# Mutating a minibinder against a Bacteroidales HAD hydrolase

The target is a family IA HAD hydrolase from Bacteroidales.

Target sequence: MDNNQPIAALFDLDGVIVDTESQYTLFWRRQGEAYRPDMPHFEQRIKGMTLTQILEFFADQPGIPERIQEELNQFETRMDYTYIPGATDFIRALRTQDIRTAVVTSSNTKKMENVYRAHPEFTSLFDRIFTAEDFQHSKPDPDCYLLGARVFGTVPERCFVFEDSFNGLLAGRRAGMTVIGLSTTNPEAAIRNLADVVIPDFTGFSVEKMHALIRQ

Starting binder sequence: LRSKLSPEERKEGAELYKNFKKYGKSKGKDLDDMSYQEIMSLFMEFVDENADDDTDMIELLMEFLNSR

Predicted structure:
């Protein structure tokens, strides 16, 4: 006997809710120029990698991984966390229709403190915020999105994933969820086969358009 | 990214990359001159023309490119 299970919208943070991609690109370009000048276009090479994976490129330089981590933490305290256009209006519209909302981010709790400082209202937009500490496996493993469905007491078929990255889009697909891709980080042509729809931001999107993606 | 490829997956990835590189040449493109984003865009065309939607192929290419 099926229960009346809620609908859930599960959002990545960077490049989906907040416009941070270009700032991280600048940070990593500087790190590549400073510590790996032998790797041209370092910032493009590492796109989509975890911090742990990125730091492995510096493991043969004693003290540099720790310095980069410290510089990254400081950079993140000063970053601009401007919302992606239409994101907050869309999320509030979901909530008025009793759709569960969550953040599912590879960011750690420390980074999230900066987001909360920049946006005191941020936590009121979501029923749950899942950070890197909550997951056993990183994207593209579906673990993080399946956790979201489980916590809300729903099934993948009633979940929507909002993602901009190859690994995140793949995680949503592997979870068996409807995937909305954002072309904020990668162009539409690069991600269209990993998403059910691709949007540039939320200004042309709606709860009604989201529901129209569900297969009957 | 994901863990390292098994020997079998590495062989499959190399064959996939070889076929994809051949496809690129047929379109007048050299993968060695392309950014990761450009490669993935072309790969989506390759998948559309040469296979049904196959998430495992996309992941295999991503892992192979990262491991070479």
């Amino acid at each position: 006997m099926d229960n009346n299970q809620p609908i859930a919208a599960l959002f990545d943070l960077d490049g989906v809710i907040v416009d941070t991609e270009s700032q991280y690109t600048l940070f990593w370009r500087r790190q590549g120029e400073a510590y790996r000048p032998d790797m041209p276009h370092f910032e493009q090479r590492i796109k989509g990698m975890t911090l742990t994976q990125i730091l492995e490129f510096f493991a043969d330089q004693p003290g540099i991984p720790e310095r980069i981590q410290e510089e990254l933490n400081q950079f993140e305290t000063r970053m601009d966390y401007t919302y992606i256009p239409g994101a907050t209006d869309f999320i509030r519209a979901l909530r008025t229709q009793d759709i569960r909302t969550a953040v599912v981010t590879s960011s750690n709790t420390k980074k999230m403190e900066n987001v909360y400082r920049a946006h005191p209202e941020f936590t009121s937009l979501f029923d749950r915020i899942f950070t890197a500490e909550d997951f056993q496996h990183s994207k593209p493993d579906p673990d993080c999105y399946l956790l979201g469905a489980r916590v809300f007491g729903t099934v993948p078929e009633r979940c929507f994933v909002f993602e901009d990255s190859f690994n995140g889009l793949l995680a949503g697909r592997r979870a068996g969820m409807t995937v909305i891709g954002l072309s904020t980080t990668n162009p539409e042509a690069a991600i269209r086969n990993l998403a059910d729809v691709v949007i540039p931001d939320f200004t042309g999107f709606s709860v009604e358009k989201m529901h129209a993606l569900i297969r009957q | 990214l994901r863990s390292k490829l098994s020997p079998e997956e590495r062989k499959e990835g190399a064959e996939l990359y070889k076929n994809f590189k051949k496809y690129g040449k047929s379109k007048g493109k050299d993968l060695d001159d392309m950014s990761y984003q450009e490669i993935m865009s072309l790969f989506m065309e390759f998948v559309d023309e040469n296979a049904d939607d196959d998430t495992d192929m996309i992941e295999l290419l991503m892992e192979f490119l990262n491991s070479r």

All structures and effects on binding described here come from computation, not from experiment.

## 1. D54->S

The mutation D54->S leaves predicted affinity essentially unchanged. D54 lies in a binder loop and has no lasting contact with the target, and serine only grazes the target's N193. The binder's Y36 gains a contact with target M49, to no evident benefit. The starting design remains the running best.

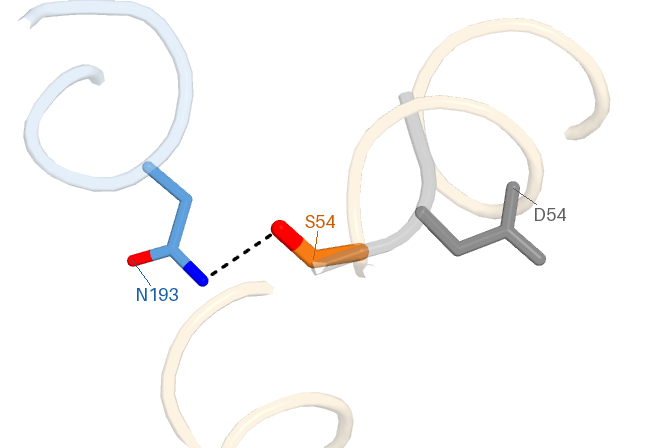
D54->S beside target N193, with the old side chain in gray, the new one in orange and the target in blue. Only one of the repeated predictions is pictured each time, with dashes for its possible hydrogen bonds; the text counts only contacts that most of the models share.

## 2. Y36->F, Q37->N and M62->I

With Y36->F and Q37->N in helix 2 and M62->I in helix 3, the modelled interface improves. All three old or new positions lie near the target's F166. F36 keeps tyrosine's contact with that ring and adds target G48. N37 rests against F166, giving up glutamine's hydrogen bonds to the target's N186 and T185 backbone. I62 touches F166, as methionine does, and also reaches target L170.

The pose shifts: binder N66 gains a hydrogen bond to target N167, while binder S41 loses its packing against A190, and binder M44 against N193 and L194. A closer fit around F166 may outweigh these losses, but this candidate cannot apportion the credit. All three mutations enter the running best.

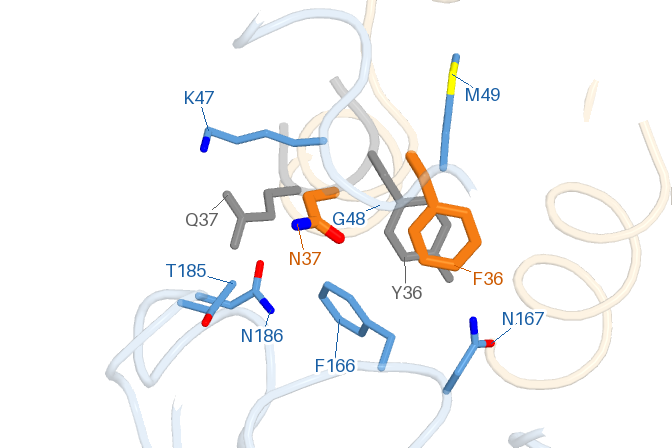
Q37->N and Y36->F near target G48, F166 and N186, with the earlier binder superimposed on the candidate's pose.

## 3. N66->Y

Predicted affinity decreases sharply with N66->Y. The asparagine, in binder helix 3, hydrogen-bonds to target N167, whereas the tyrosine variant cannot be placed reliably on the target. A bulky ring is probably a poor substitute for a compact amide at this polar contact. N66 stays.

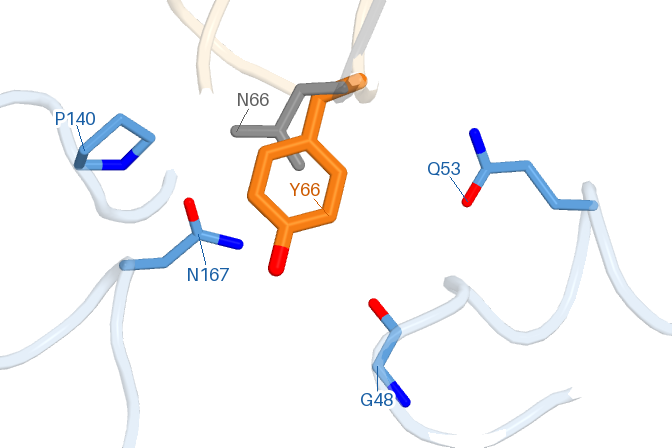
N66->Y near target Q53 and N167, with the variant superimposed on the earlier design's pose.

## 4. N37->Q

The reversion N37->Q comes out behind in the prediction. Binder N37 lies against target F166, and restoring glutamine leaves the binding geometry uncertain. Both residues are amides, so the extra methylene is the likely difficulty in this background. The running best keeps N37.

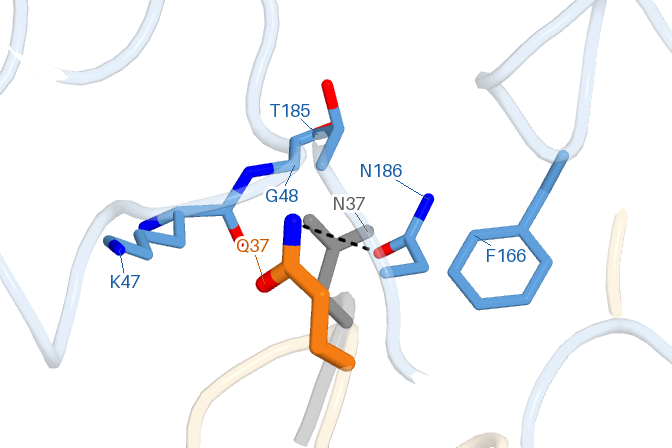
N37->Q with target K47, F166 and N186.

## 5. F36->Y

Restoring tyrosine through F36->Y gives a candidate that underperforms in silico. Binder F36 sits against target G48 and F166, while the variant has no dependable pose. The only difference is a hydroxyl, which may crowd the site or be buried without a partner. F36 is retained.

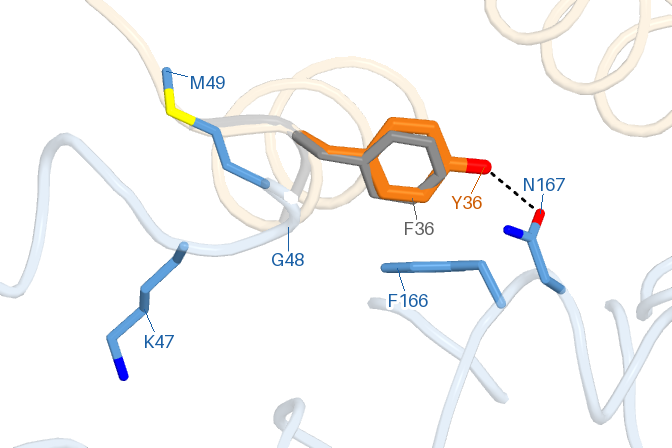
F36->Y with target G48, M49 and F166.

## 6. D32->W

The loop mutation D32->W makes the modelled interface deteriorate severely. Binder D32 hydrogen-bonds through its backbone to target R45. Tryptophan could in principle do likewise, yet the prediction finds no trustworthy arrangement for it. Its bulk may disturb the loop, or a negative charge near the arginine may matter. D32 remains.

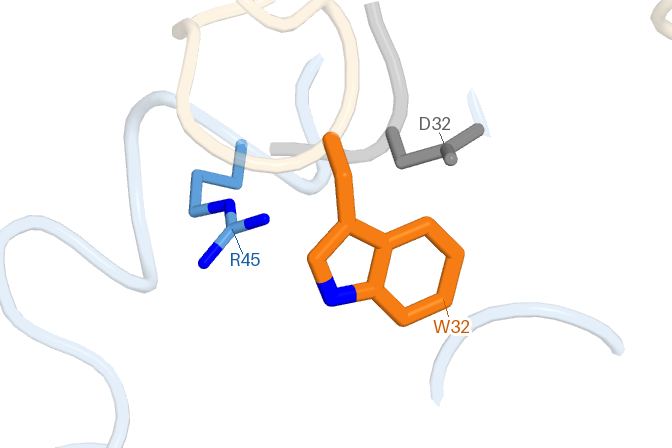
D32->W beside target R45.

## 7. S35->G

Predicted affinity increases greatly with S35->G. The serine, in the loop just before binder helix 2, presses against target K47, whereas glycine only brushes Q44, R45 and K47. Binder N37 now forms a backbone-to-backbone hydrogen bond with K47, and binder N66 gains a backbone hydrogen bond to target Q53, although I62 loses its contact with target F166.

Glycine has no side chain and permits unusual backbone angles, either of which could let the main chains pair. This candidate becomes the running best.

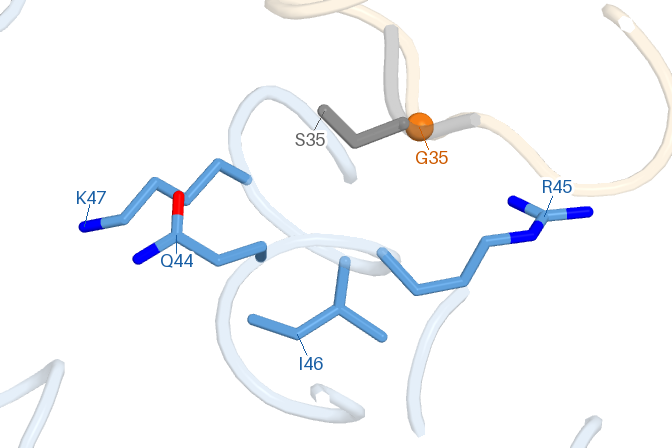
S35->G alongside target Q44, R45, I46 and K47.

## 8. N37->D

The candidate carrying N37->D comes out about level in the prediction. Aspartate preserves the backbone bond to target K47 and the packing against K47 and F166, but lacks the hydrogen bond to target N186. Together with the glutamine result, this suggests that side-chain length matters more here than the amide does. The running best is unchanged.

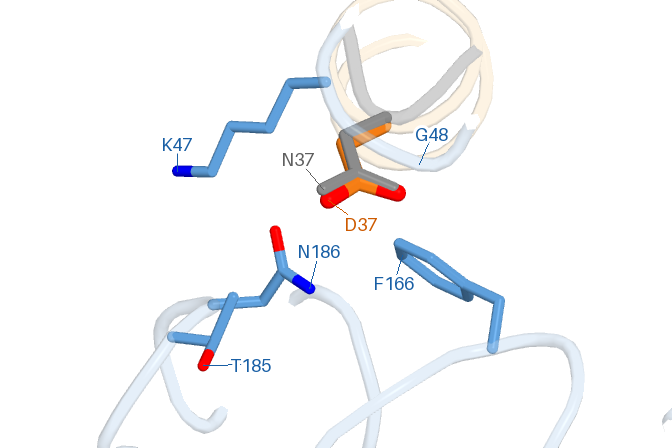
N37->D among target K47, F166 and N186.

## 9. L1->N, D33->Y and M44->F

Combining L1->N, D33->Y and M44->F puts the candidate far behind in the prediction. In the running best, loop residue L1 has no stable target contact, loop residue D33 skims target R45, and M44 in helix 2 lies against target A190 and L194. The variant's placement is unreliable. A rigid ring may fit poorly where flexible methionine sits, but the loop mutations cannot be excluded as causes. None is kept.

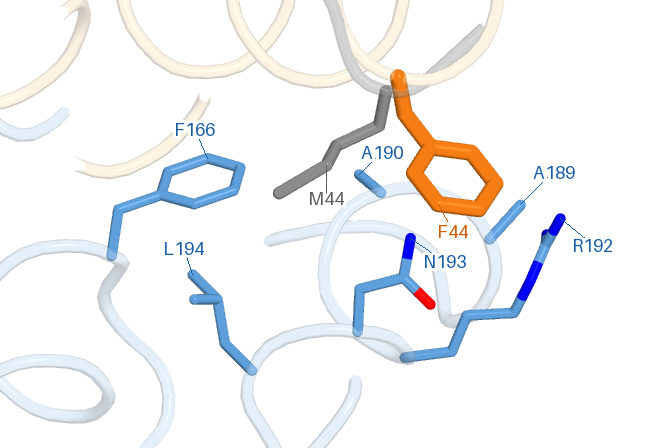
M44->F near target A190, N193 and L194.

## 10. T55->M

With T55->M, the binder outperforms the running best in silico. Threonine, in helix 3, scarcely reaches target R173, while the longer methionine settles against it. Arginine has a hydrocarbon stem and a flat head that can both support nonpolar packing, which plausibly explains the gain despite a lost contact between binder I58 and target L194. M55 is carried forward.

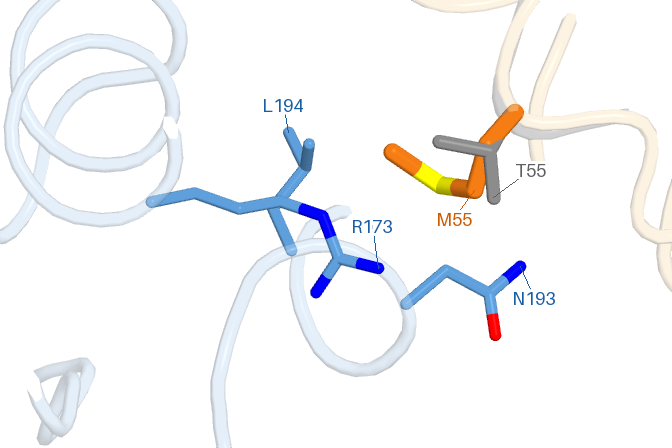
T55->M with target R173, N193 and L194.

## 11. E38->D, M44->F and D53->F

Under E38->D, M44->F and D53->F, predicted affinity decreases steeply. Beforehand, binder E38 and M44 in helix 2 contact target Q44 and A190 respectively, and loop residue D53 has no persistent partner. Afterwards, no pose can be trusted. M44->F again accompanies a large loss, which makes it suspect, but it has not been tested alone. The running best stands.

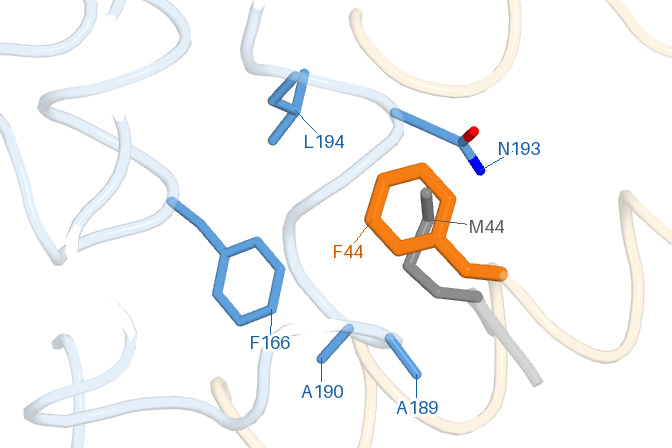
M44->F beside target F166, A190 and L194.

## 12. S3->L, D32->Y and M40->I

The candidate with S3->L, D32->Y and M40->I underperforms badly in silico and is dropped. Binder S3 is a loop residue without a regular target contact, D32 makes the backbone bond to target R45, and M40 in helix 2 leans on target F166. The variant's geometry is too uncertain to interpret. An aromatic residue at 32 recalls D32->W, and branched isoleucine may not match methionine's reach, but these effects cannot be separated.

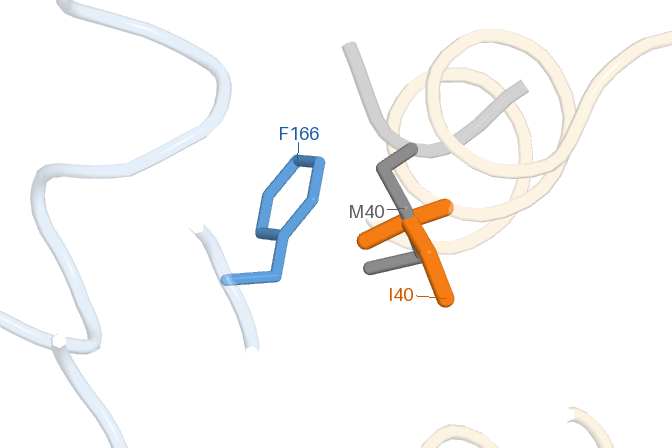
M40->I next to target F166.

## 13. D33->N, S41->L and M44->A

When D33->N, S41->L and M44->A are made together, the modelled interface deteriorates markedly. In the binder loop, N33 turns a glancing contact with target R45 into a backbone hydrogen bond. In helix 2, L41 fits against target F166, N186 and P187, where serine only brushes the surface, and A44 keeps the contact with target A190. Binder F36 and I58 also gain packing.

However, the binder loses the backbone bonds from D32 to target R45 and from N37 to target K47, along with F36's contact with target G48. The added packing apparently cannot make up for this, though no single mutation can be blamed. All three are discarded.

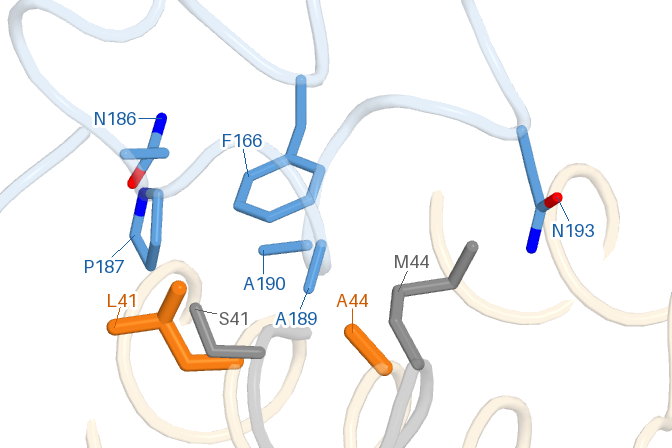
M44->A and S41->L near target F166, N186, P187 and A190.

## 14. F36->W

The mutation F36->W comes out far behind in the prediction. Tryptophan keeps the contacts with target G48 and F166 and adds M49 and N167. It also pairs its backbone with target K47, while binder N37 loses that bond. The larger ring may therefore push the main chains out of their favored alignment. Since tyrosine also fares worse, the site seems to have little tolerance for anything larger than phenylalanine. F36 stays.

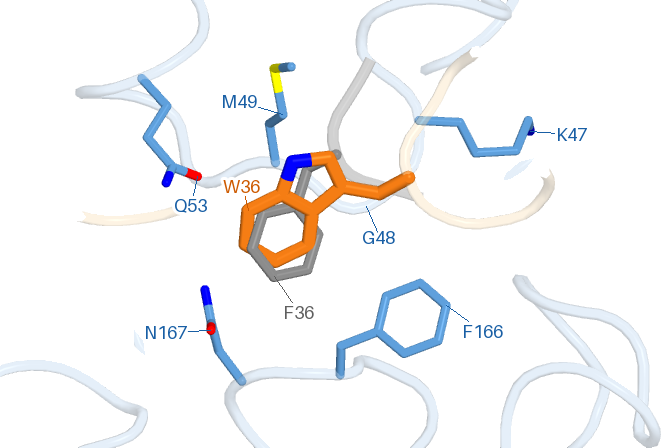
F36->W among target K47, G48, M49, F166 and N167.

## 15. E38->T

Predicted affinity decreases with E38->T. Glutamate, in binder helix 2, rests against target Q44, whereas threonine hydrogen-bonds to that residue's backbone. Binder D33 gains a salt bridge to target R45, but D32 loses its backbone bond there, and binder N37 loses its contacts with target F166 and N186. The new interactions seem to come at too high a cost to their neighbors, and E38 is kept.

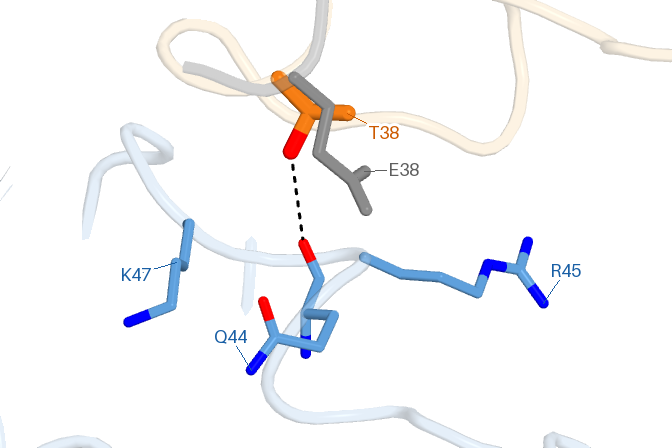
E38->T with target Q44, R45 and K47.

## The resulting design and what the target favors

The overall best is candidate 10, which carries S35->G, Y36->F, Q37->N, T55->M and M62->I. It comes out far ahead of the starting design in the prediction, and its interface is modelled with confidence.

Final binder sequence: LRSKLSPEERKEGAELYKNFKKYGKSKGKDLDDMGFNEIMSLFMEFVDENADDDMDMIELLIEFLNSR

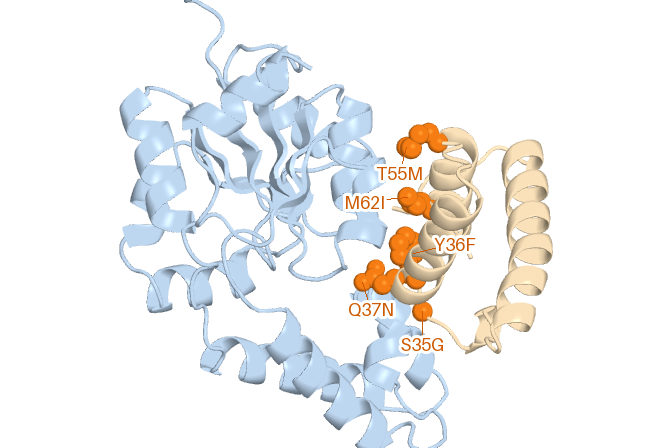
The final complex, with the target in pale blue, the binder in pale orange and the side chains that differ from the start as orange spheres.

The predictions favor a binder whose backbone hydrogen-bonds to target R45, through D32 and M34, and to target K47, through N37, with glycine at 35 apparently easing the approach. Around target F166, they favor phenylalanine at binder position 36 and a short asparagine or aspartate at 37, alongside M40. Also in helix 2, E38 meets target Q44, M44 meets A190, and D48 forms a salt bridge with R192.

In helix 3, the favored binder offers nonpolar M55 and I62 to target R173 and L170 respectively, acidic E59 and E63 to R174, and the small amide of N66 to N167.

The predictions disfavor tryptophan at binder position 32, tyrosine or tryptophan at 36, glutamine at 37, threonine at 38 and tyrosine at 66. Replacing M40 or M44 looks risky, although that evidence comes only from combined mutations. They also disfavor added contacts that come at the expense of the existing backbone bonds to target R45 and K47.